# Side-chain swaps in a minibinder against thiamine phosphate synthase

The starting design was a 77-residue minibinder that rested two helices against thiamine phosphate synthase from Stomatobaculum. All structures and binding effects described here were computed, and none was measured experimentally.

Target sequence: MDLSRVIIVSDRHLFDREADPEAAFLSYLERIATEHPRAVLLREKDMTEADYLALARRVRALLPSVPLILHSFPRAAKELPYAGLHLPLALLRQIKEEQPSLLEGCSSLGASVHAVDEAVRAVSFGASYLIAGNVYETTCKPGLAARGLPFLEAICQAVPVPVYAIGGITPERLPEVLAAGAAGACMRSALTHASRLL

Starting design: MKPLTPYQRVNLIEDILEEPDPVKRGEAVLARMEREGADESILAAARAKLEWAKDPRPETRERYDRLVMRAYREALR

Computed backbone of the complex, before any changes:
Amino acid sequence: MDLSRVIIVSDRHLFDREADPEAAFLSYLERIATEHPRAVLLREKDMTEADYLALARRVRALLPSVPLILHSFPRAAKELPYAGLHLPLALLRQIKEEQPSLLEGCSSLGASVHAVDEAVRAVSFGASYLIAGNVYETTCKPGLAARGLPFLEAICQAVPVPVYAIGGITPERLPEVLAAGAAGACMRSALTHASRLL
Amino acid sequence: MKPLTPYQRVNLIEDILEEPDPVKRGEAVLARMEREGADESILAAARAKLEWAKDPRPETRERYDRLVMRAYREALR
């Protein structure tokens, strides 16, 4: 499987029913790394900053050849050289307006967007790539409406930076996501089942 | 169980609309933060997120955006 256009979005809670959840989570990331994904986005927002940084250091050491992007923890990103930083739009705006030095030194800066106006604003705040969603309906988030491929096309046409699609993206859907103009996609749970089958 | 840090609280508030029943989730999150004695900036953001979940309009979104920015500012201090 070619994952070079796929950002792997972490969710350690997918492994909560395993005998050793942390070991299962790290083994999964290690196995996925052999497929050379575009990056790992470490999205573990329910952790303390200290626990998150400790986890990020372990993932960096485990996956030295895969770009690592930290999510929602800008101070942790300052502590981990060459990591990318991905932020909710409101946090990106707050930091850009009030503490822009927190954005210095990251290898990339991304933002999550859900509309064309948000995409344009995220780029004006300095985002160098975007994650746009949800494109398809997912079973994990039935209250969050699918926006479809026309939404993705509109975002890709509105901004000059790479756009990665999220929300219900499977390997089988990747070709139509790319055809809409996206640089790639984010996958969270779809690959855990494929990985376990391999 | 340790109380949530201010930053963990803002992260929980941000994810309310990603849940299957955002109104029910928002009510639970707000009640927890009231019980734990969260700062007023956190409570205001949680209330605004719940109102946006109940009534998704540009005005309720914009009000939430202003309040969550304040909550982030204080939590990052």

Binder helix 1 lay along target loops, offering acidic side chains to R43 and K45 and hydrogen bonds to exposed backbone. Binder helix 4 covered the target's helical stretch from A90 to E98 and also reached its R75, D117 and E118.

## Round 1: Y7G+E18A

In binder helix 1, Y7 packed against target S72 and F73 and hydrogen-bonded to the S72 backbone, while E18 formed a salt bridge with target R43. Predicted affinity decreased sharply.

The variant could not be placed reliably. Both swaps removed contacting groups, and glycine may also have loosened the helix.

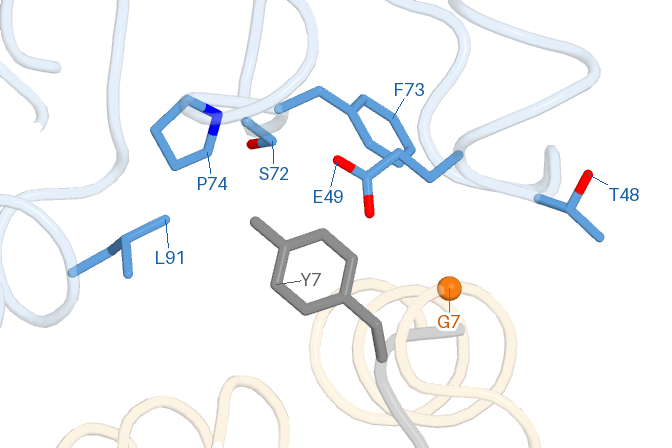
Y7G overlaid on the earlier pose near target S72 and F73, with the old side chain gray, the new residue orange and target residues blue. The close-ups each come from a single predicted structure, whose polar contacts are dashed; a bond that most other predictions lack is treated as absent in the text.

## Round 2: Y7S+R73V

Serine replaced the binder's Y7 ring beside target F73, and valine replaced R73 of helix 4, which touched target Q94 and paired with E98. The calculation strongly disfavored the combination.

No dependable binding geometry emerged. Both shorter side chains may have fallen short of their partners.

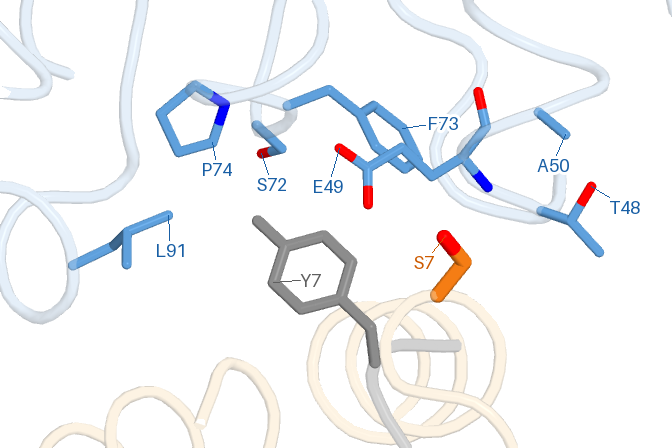
Y7S superimposed on the earlier pose, beside target S72, F73 and P74.

## Round 3: Y7Q+M69R

Binder Y7, next to target S72 and F73, became glutamine. M69, which lay against target A90, R93 and Q94 from helix 4, became arginine. Together they were predicted to weaken binding greatly.

The new contacts were uncertain. Arginine may have been repelled by target R93, though this round could not separate the swaps.

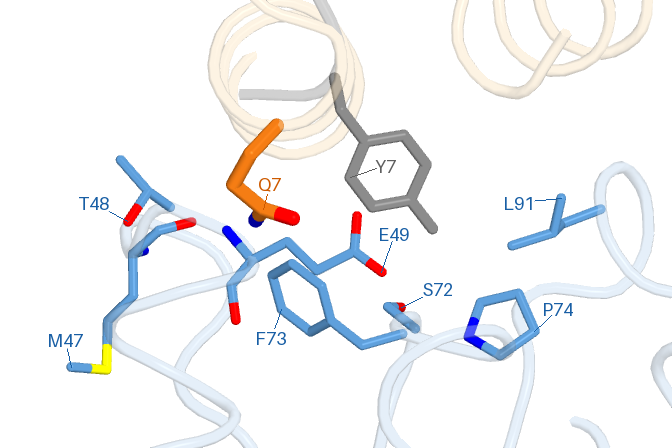
Y7Q laid onto the earlier pose near target S72 and F73.

## Round 4: E14F+P20A

Binder E14, in helix 1, only grazed target K45 and P88, and the loop residue P20 brushed target C140. The swaps were expected to reduce affinity substantially.

The complex was poorly defined, and such faint contacts hardly explained the loss. Removing a charge near target K45 or relaxing the binder loop could have contributed.

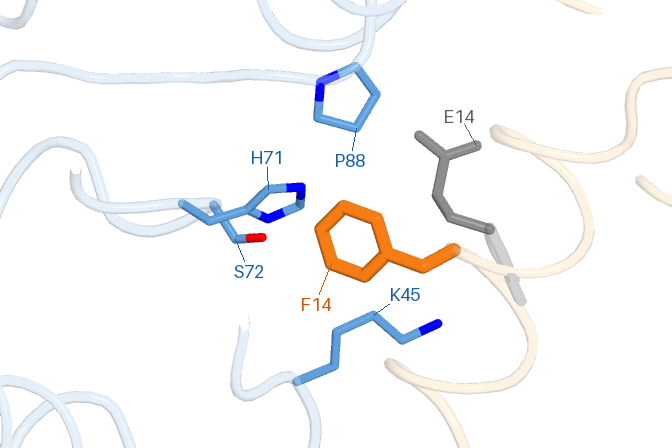
E14F with target K45, H71, S72 and P88.

## Round 5: D15E+M69Q

Binder D15, in helix 1, formed salt bridges with target R43 and K45, while M69 covered target A90, R93 and Q94. Predicted affinity fell steeply, leaving the starting sequence as the working design.

No trustworthy pose resulted. Glutamate kept the charge but may have overshot the bridging position, and glutamine brought polarity to a packing site.

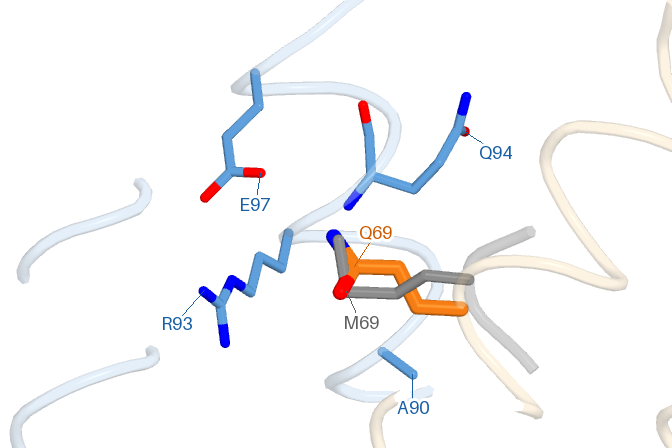
M69Q overlaid on the earlier pose against target A90, R93 and Q94.

## Round 6: Y7Q+E19S

Glutamine replaced binder Y7 at target S72 and F73, and serine replaced E19, a loop residue without a steady partner. The calculation favored this pair, and it became the working design.

Q7 kept the hydrogen bond to the target's S72 backbone and the packing on F73, while S19 lightly touched target C140. An amide could apparently stand in for tyrosine, although either swap might have supplied the gain. In hindsight, M69R was the likelier liability in round 3.

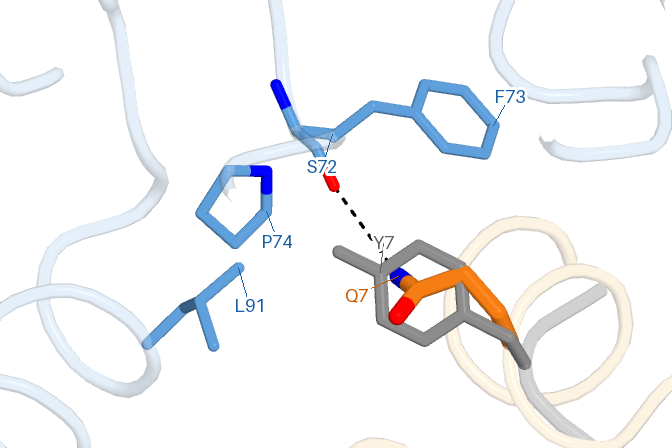
Y7Q beside target S72, F73, P74 and L91.

## Round 7: L17F+L76P

Binder L17, in helix 1, rested on target L144. L76, in helix 4, touched target I95 and hydrogen-bonded through its own backbone to target R75. Binding was predicted to weaken markedly.

The variant had no clear placement. Proline may have distorted the end of helix 4, and phenylalanine may have crowded its neighbors.

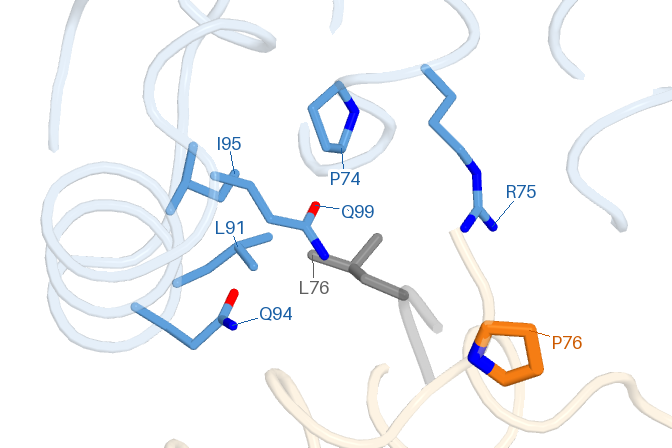
L76P superimposed on the earlier pose near target R75 and I95.

## Round 8: N11W+R73L

Binder N11, in helix 1, hydrogen-bonded to the backbone of target K45, and R73 bridged to target E98. The calculation heavily disfavored these swaps.

New contacts could not be assigned. Tryptophan probably could not reproduce the small amide's bonding geometry, and leucine could not form a salt bridge.

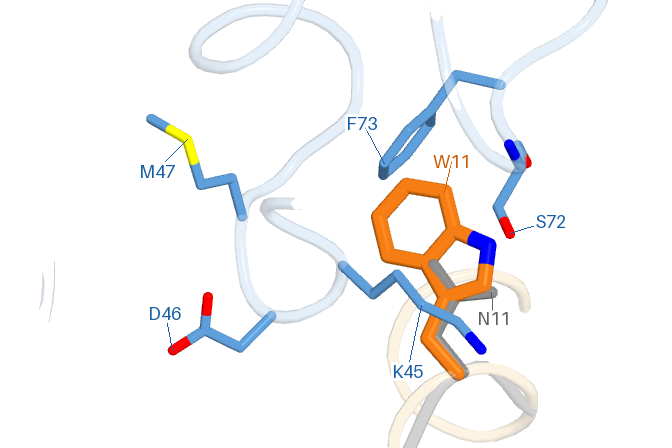
N11W laid onto the earlier pose beside target K45, D46 and M47.

## Round 9: E14F+S19V

Binder E14 skimmed target K45 and P88, and S19 sat at the edge of target C140. Predicted affinity dropped sharply.

No convincing arrangement was found. This second loss involving E14F suggested that position 14 tolerated an aromatic ring poorly, though the swap was never tested alone.

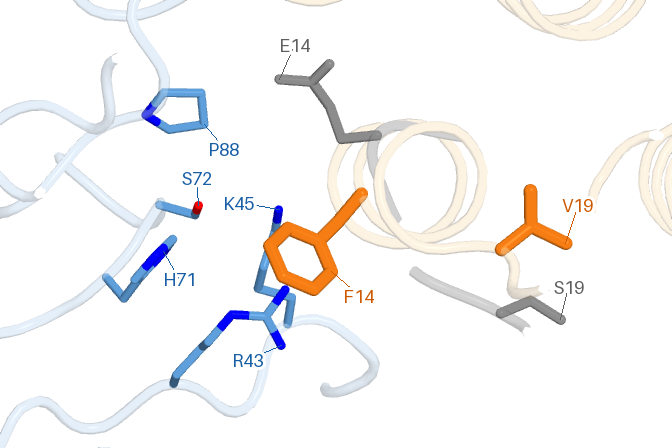
E14F+S19V overlaid on the earlier pose, with target R43, K45 and P88.

## Round 10: D15Q+M69D

These swaps neutralized binder D15, the partner of target R43 and K45, and put an acid in place of M69, which lay over target A90, R93 and Q94. They were expected to reduce affinity greatly.

The pose was unresolved. Lost salt bridges and the cost of partly burying aspartate were both plausible causes.

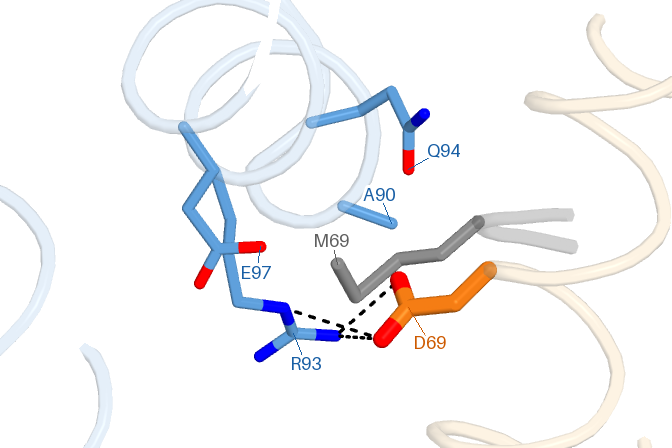
M69D among target A90, R93, Q94 and E97.

## Round 11: E14W+R61H

Binder E14 made glancing contact with target K45 and P88, while R61, in helix 4, formed a salt bridge with target E118. The pair was strongly disfavored by the calculation.

Placement was unreliable. Histidine, shorter and mostly neutral, probably could not sustain the bridge, and position 14 had again traded its charge for a ring.

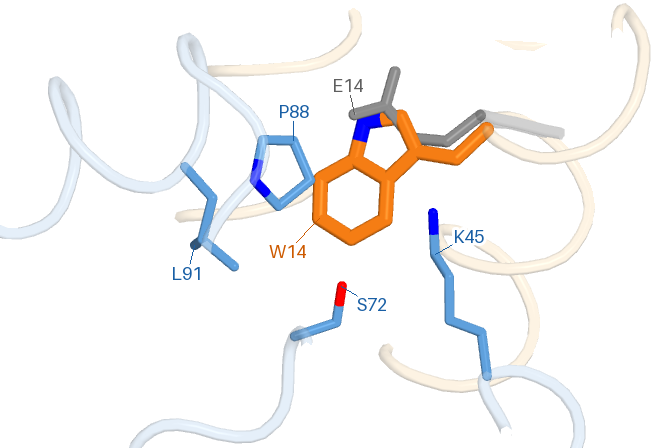
E14W superimposed on the earlier pose near target K45 and P88.

## Round 12: N11D+L76W

Binder N11 bonded to the target's K45 backbone, and L76 met target R75 and I95. Predicted affinity decreased by a wide margin.

The model settled on no clear complex. Aspartate lacks the amide hydrogens that asparagine can offer a backbone carbonyl, and tryptophan may have been too bulky for the leucine site.

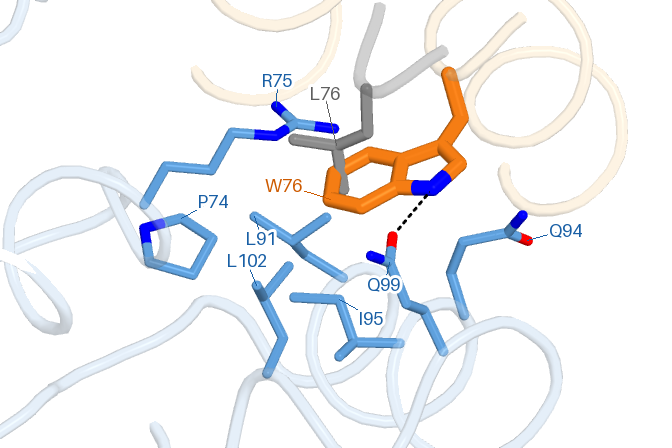
L76W with target P74, R75, I95 and Q99.

## Round 13: R73Y+R77Q

Binder R73 lay against target Q94 and formed a salt bridge with E98, while the terminal R77 just reached target R75. The swaps were predicted to strengthen binding, and both joined the working design.

Y73 packed against target Q94, E98 and Q99, and Q77 brushed target R75 and Q99. Binder P22 lost its contact with target P142. Ring packing may have compensated for the salt bridge, or removing positive charge near target R75 may have eased repulsion.

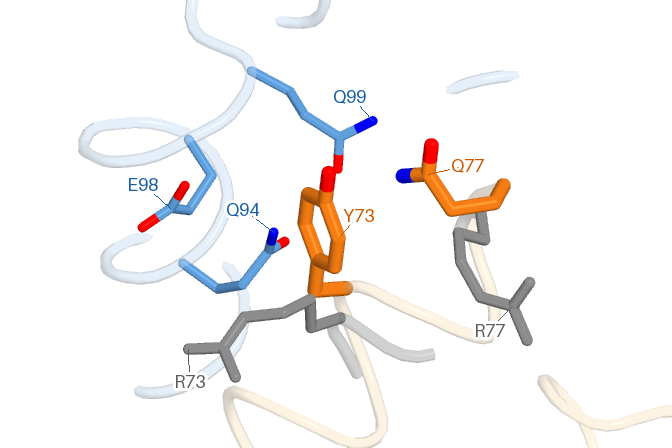
R73Y+R77Q beside target Q94, E98 and Q99.

## Round 14: L17V+L76T

Binder L17 now had no lasting target contact, while L76 touched target Q99 and kept its backbone bond to target R75. A large decrease in affinity was predicted.

The interface could not be modelled with confidence. Both replacements branch close to the backbone, which may have destabilized their helices.

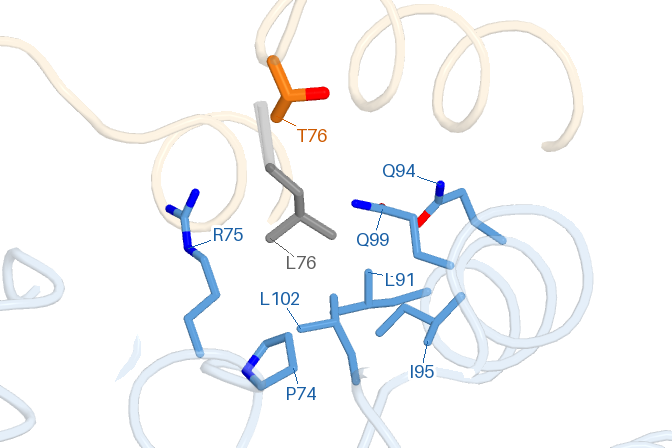
L76T laid onto the earlier pose near target R75, I95 and Q99.

## Round 15: D15W+Q77L

Binder D15 paired with target R43 and K45, whereas Q77 only skirted target R75 and Q99. The changes were predicted to weaken binding severely.

No credible pose was obtained. Replacing a compact acid with a large neutral ring seemed the likelier cause, given how little Q77 touched.

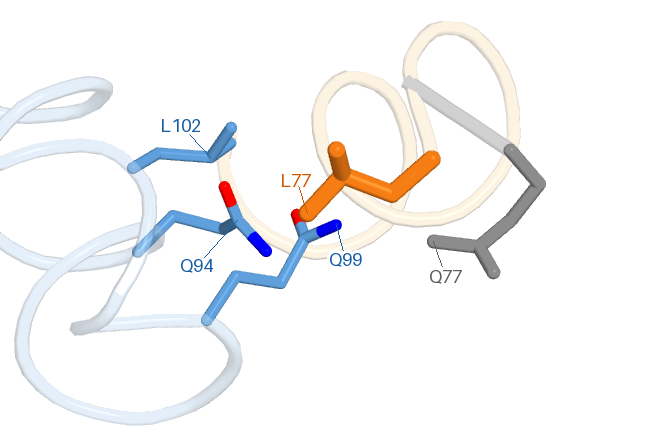
Q77L overlaid on the earlier pose, with target Q94, Q99 and L102.

## Round 16: D15A+E18D

Binder D15 and E18 shared target R43, and D15 also engaged target K45. The calculation disfavored the variant by a large margin.

Its contacts remained undefined. Alanine removed one charge and aspartate shortened the reach of the other, probably disrupting the salt-bridge cluster.

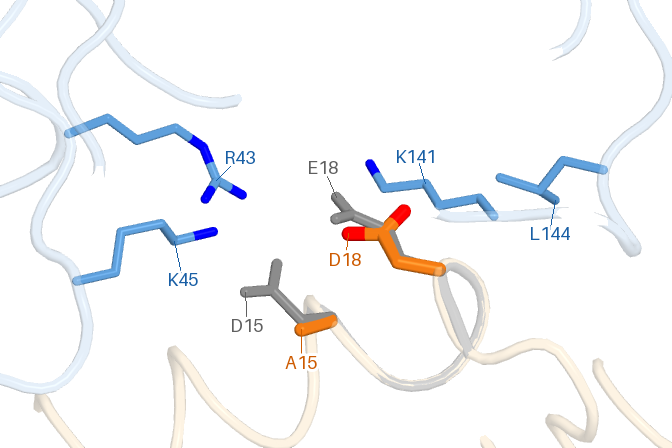
D15A+E18D superimposed on the earlier pose beside target R43 and K45.

## Round 17: Q7R+L76M

Binder Q7 leaned on target F73, and L76 contacted target R75 and Q99. These swaps were expected to reduce affinity sharply.

Without a reliable pose, the cause stayed open. Arginine added length and charge, while flexible methionine may have fitted less snugly than leucine.

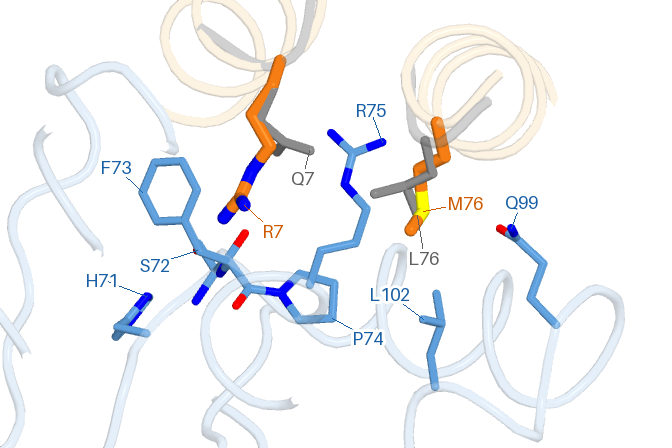
Q7R+L76M laid onto the earlier pose near target F73, R75 and Q99.

## Round 18: A75I+Q77K

Binder A75, in helix 4, scarcely reached target R75, and Q77 grazed target R75 and Q99. Predicted affinity increased, and both swaps were kept.

The backbone hydrogen bond to target R75 passed from binder L76 to I75, while K77 only brushed target Q99. Binder E14 gained packing on target P88, and binder R61 and E62 gained salt bridges to target D117 and R93, respectively. Binder Y72 lost contact with target A90, as did Y73 with target Q94. These scattered changes suggested that the binder had resettled, an effect attributable to neither swap alone.

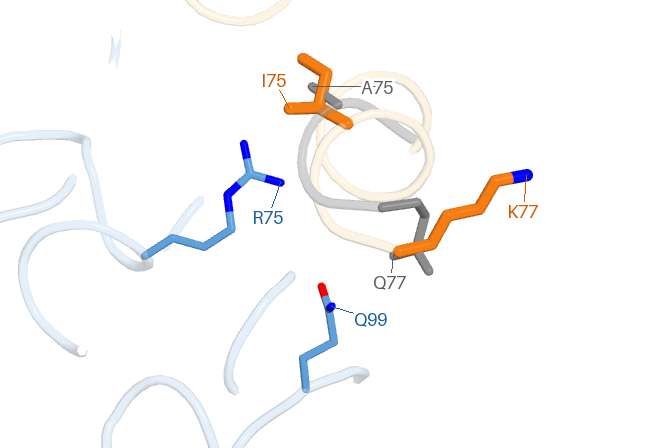
A75I+Q77K beside target R75 and Q99.

## The resulting design: Y7Q+E19S+R73Y+A75I+R77K

The design from round 18 was the best overall, with predicted binding far stronger than at the start and a confidently modelled interface.

Final design: MKPLTPQQRVNLIEDILESPDPVKRGEAVLARMEREGADESILAAARAKLEWAKDPRPETRERYDRLVMRAYYEILK

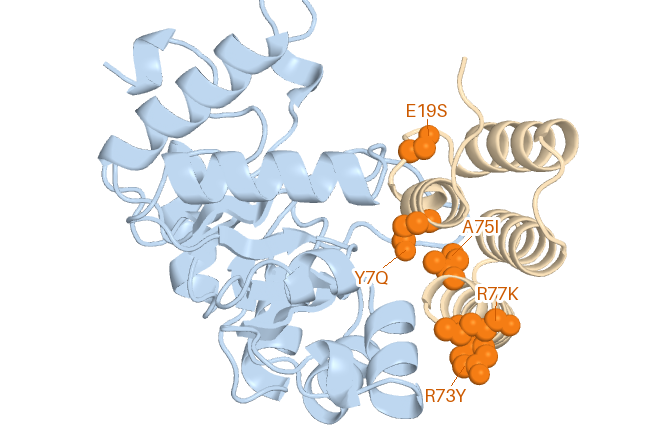
The whole complex, with the target pale blue, the binder pale orange and side chains that differ from the start as orange spheres.

## What this target wants from a binder

On binder helix 1, the predictions favored acids D15 and E18 facing the target's R43 and K45 patch, amides Q8 and N11 bonding to the target's D46 and K45 backbone, and Q7 against target F73.

On helix 4, they favored R61 opposite target D117 and E118, and E62 opposite target R93. Binder M69, Y72, Y73 and L76 supplied nonpolar and aromatic packing along the target's A90 to E98 stretch, and the I75 backbone held target R75.

Disfavored variants altered binder D15 or N11, shortened E18 or R61, put rings at position 14, made position 69 polar, replaced L17 or L76, or placed glycine, serine or arginine at position 7. Because swaps always came in pairs, these cautions were best supported where losses recurred across different partners, notably at binder positions 14, 15, 69 and 76.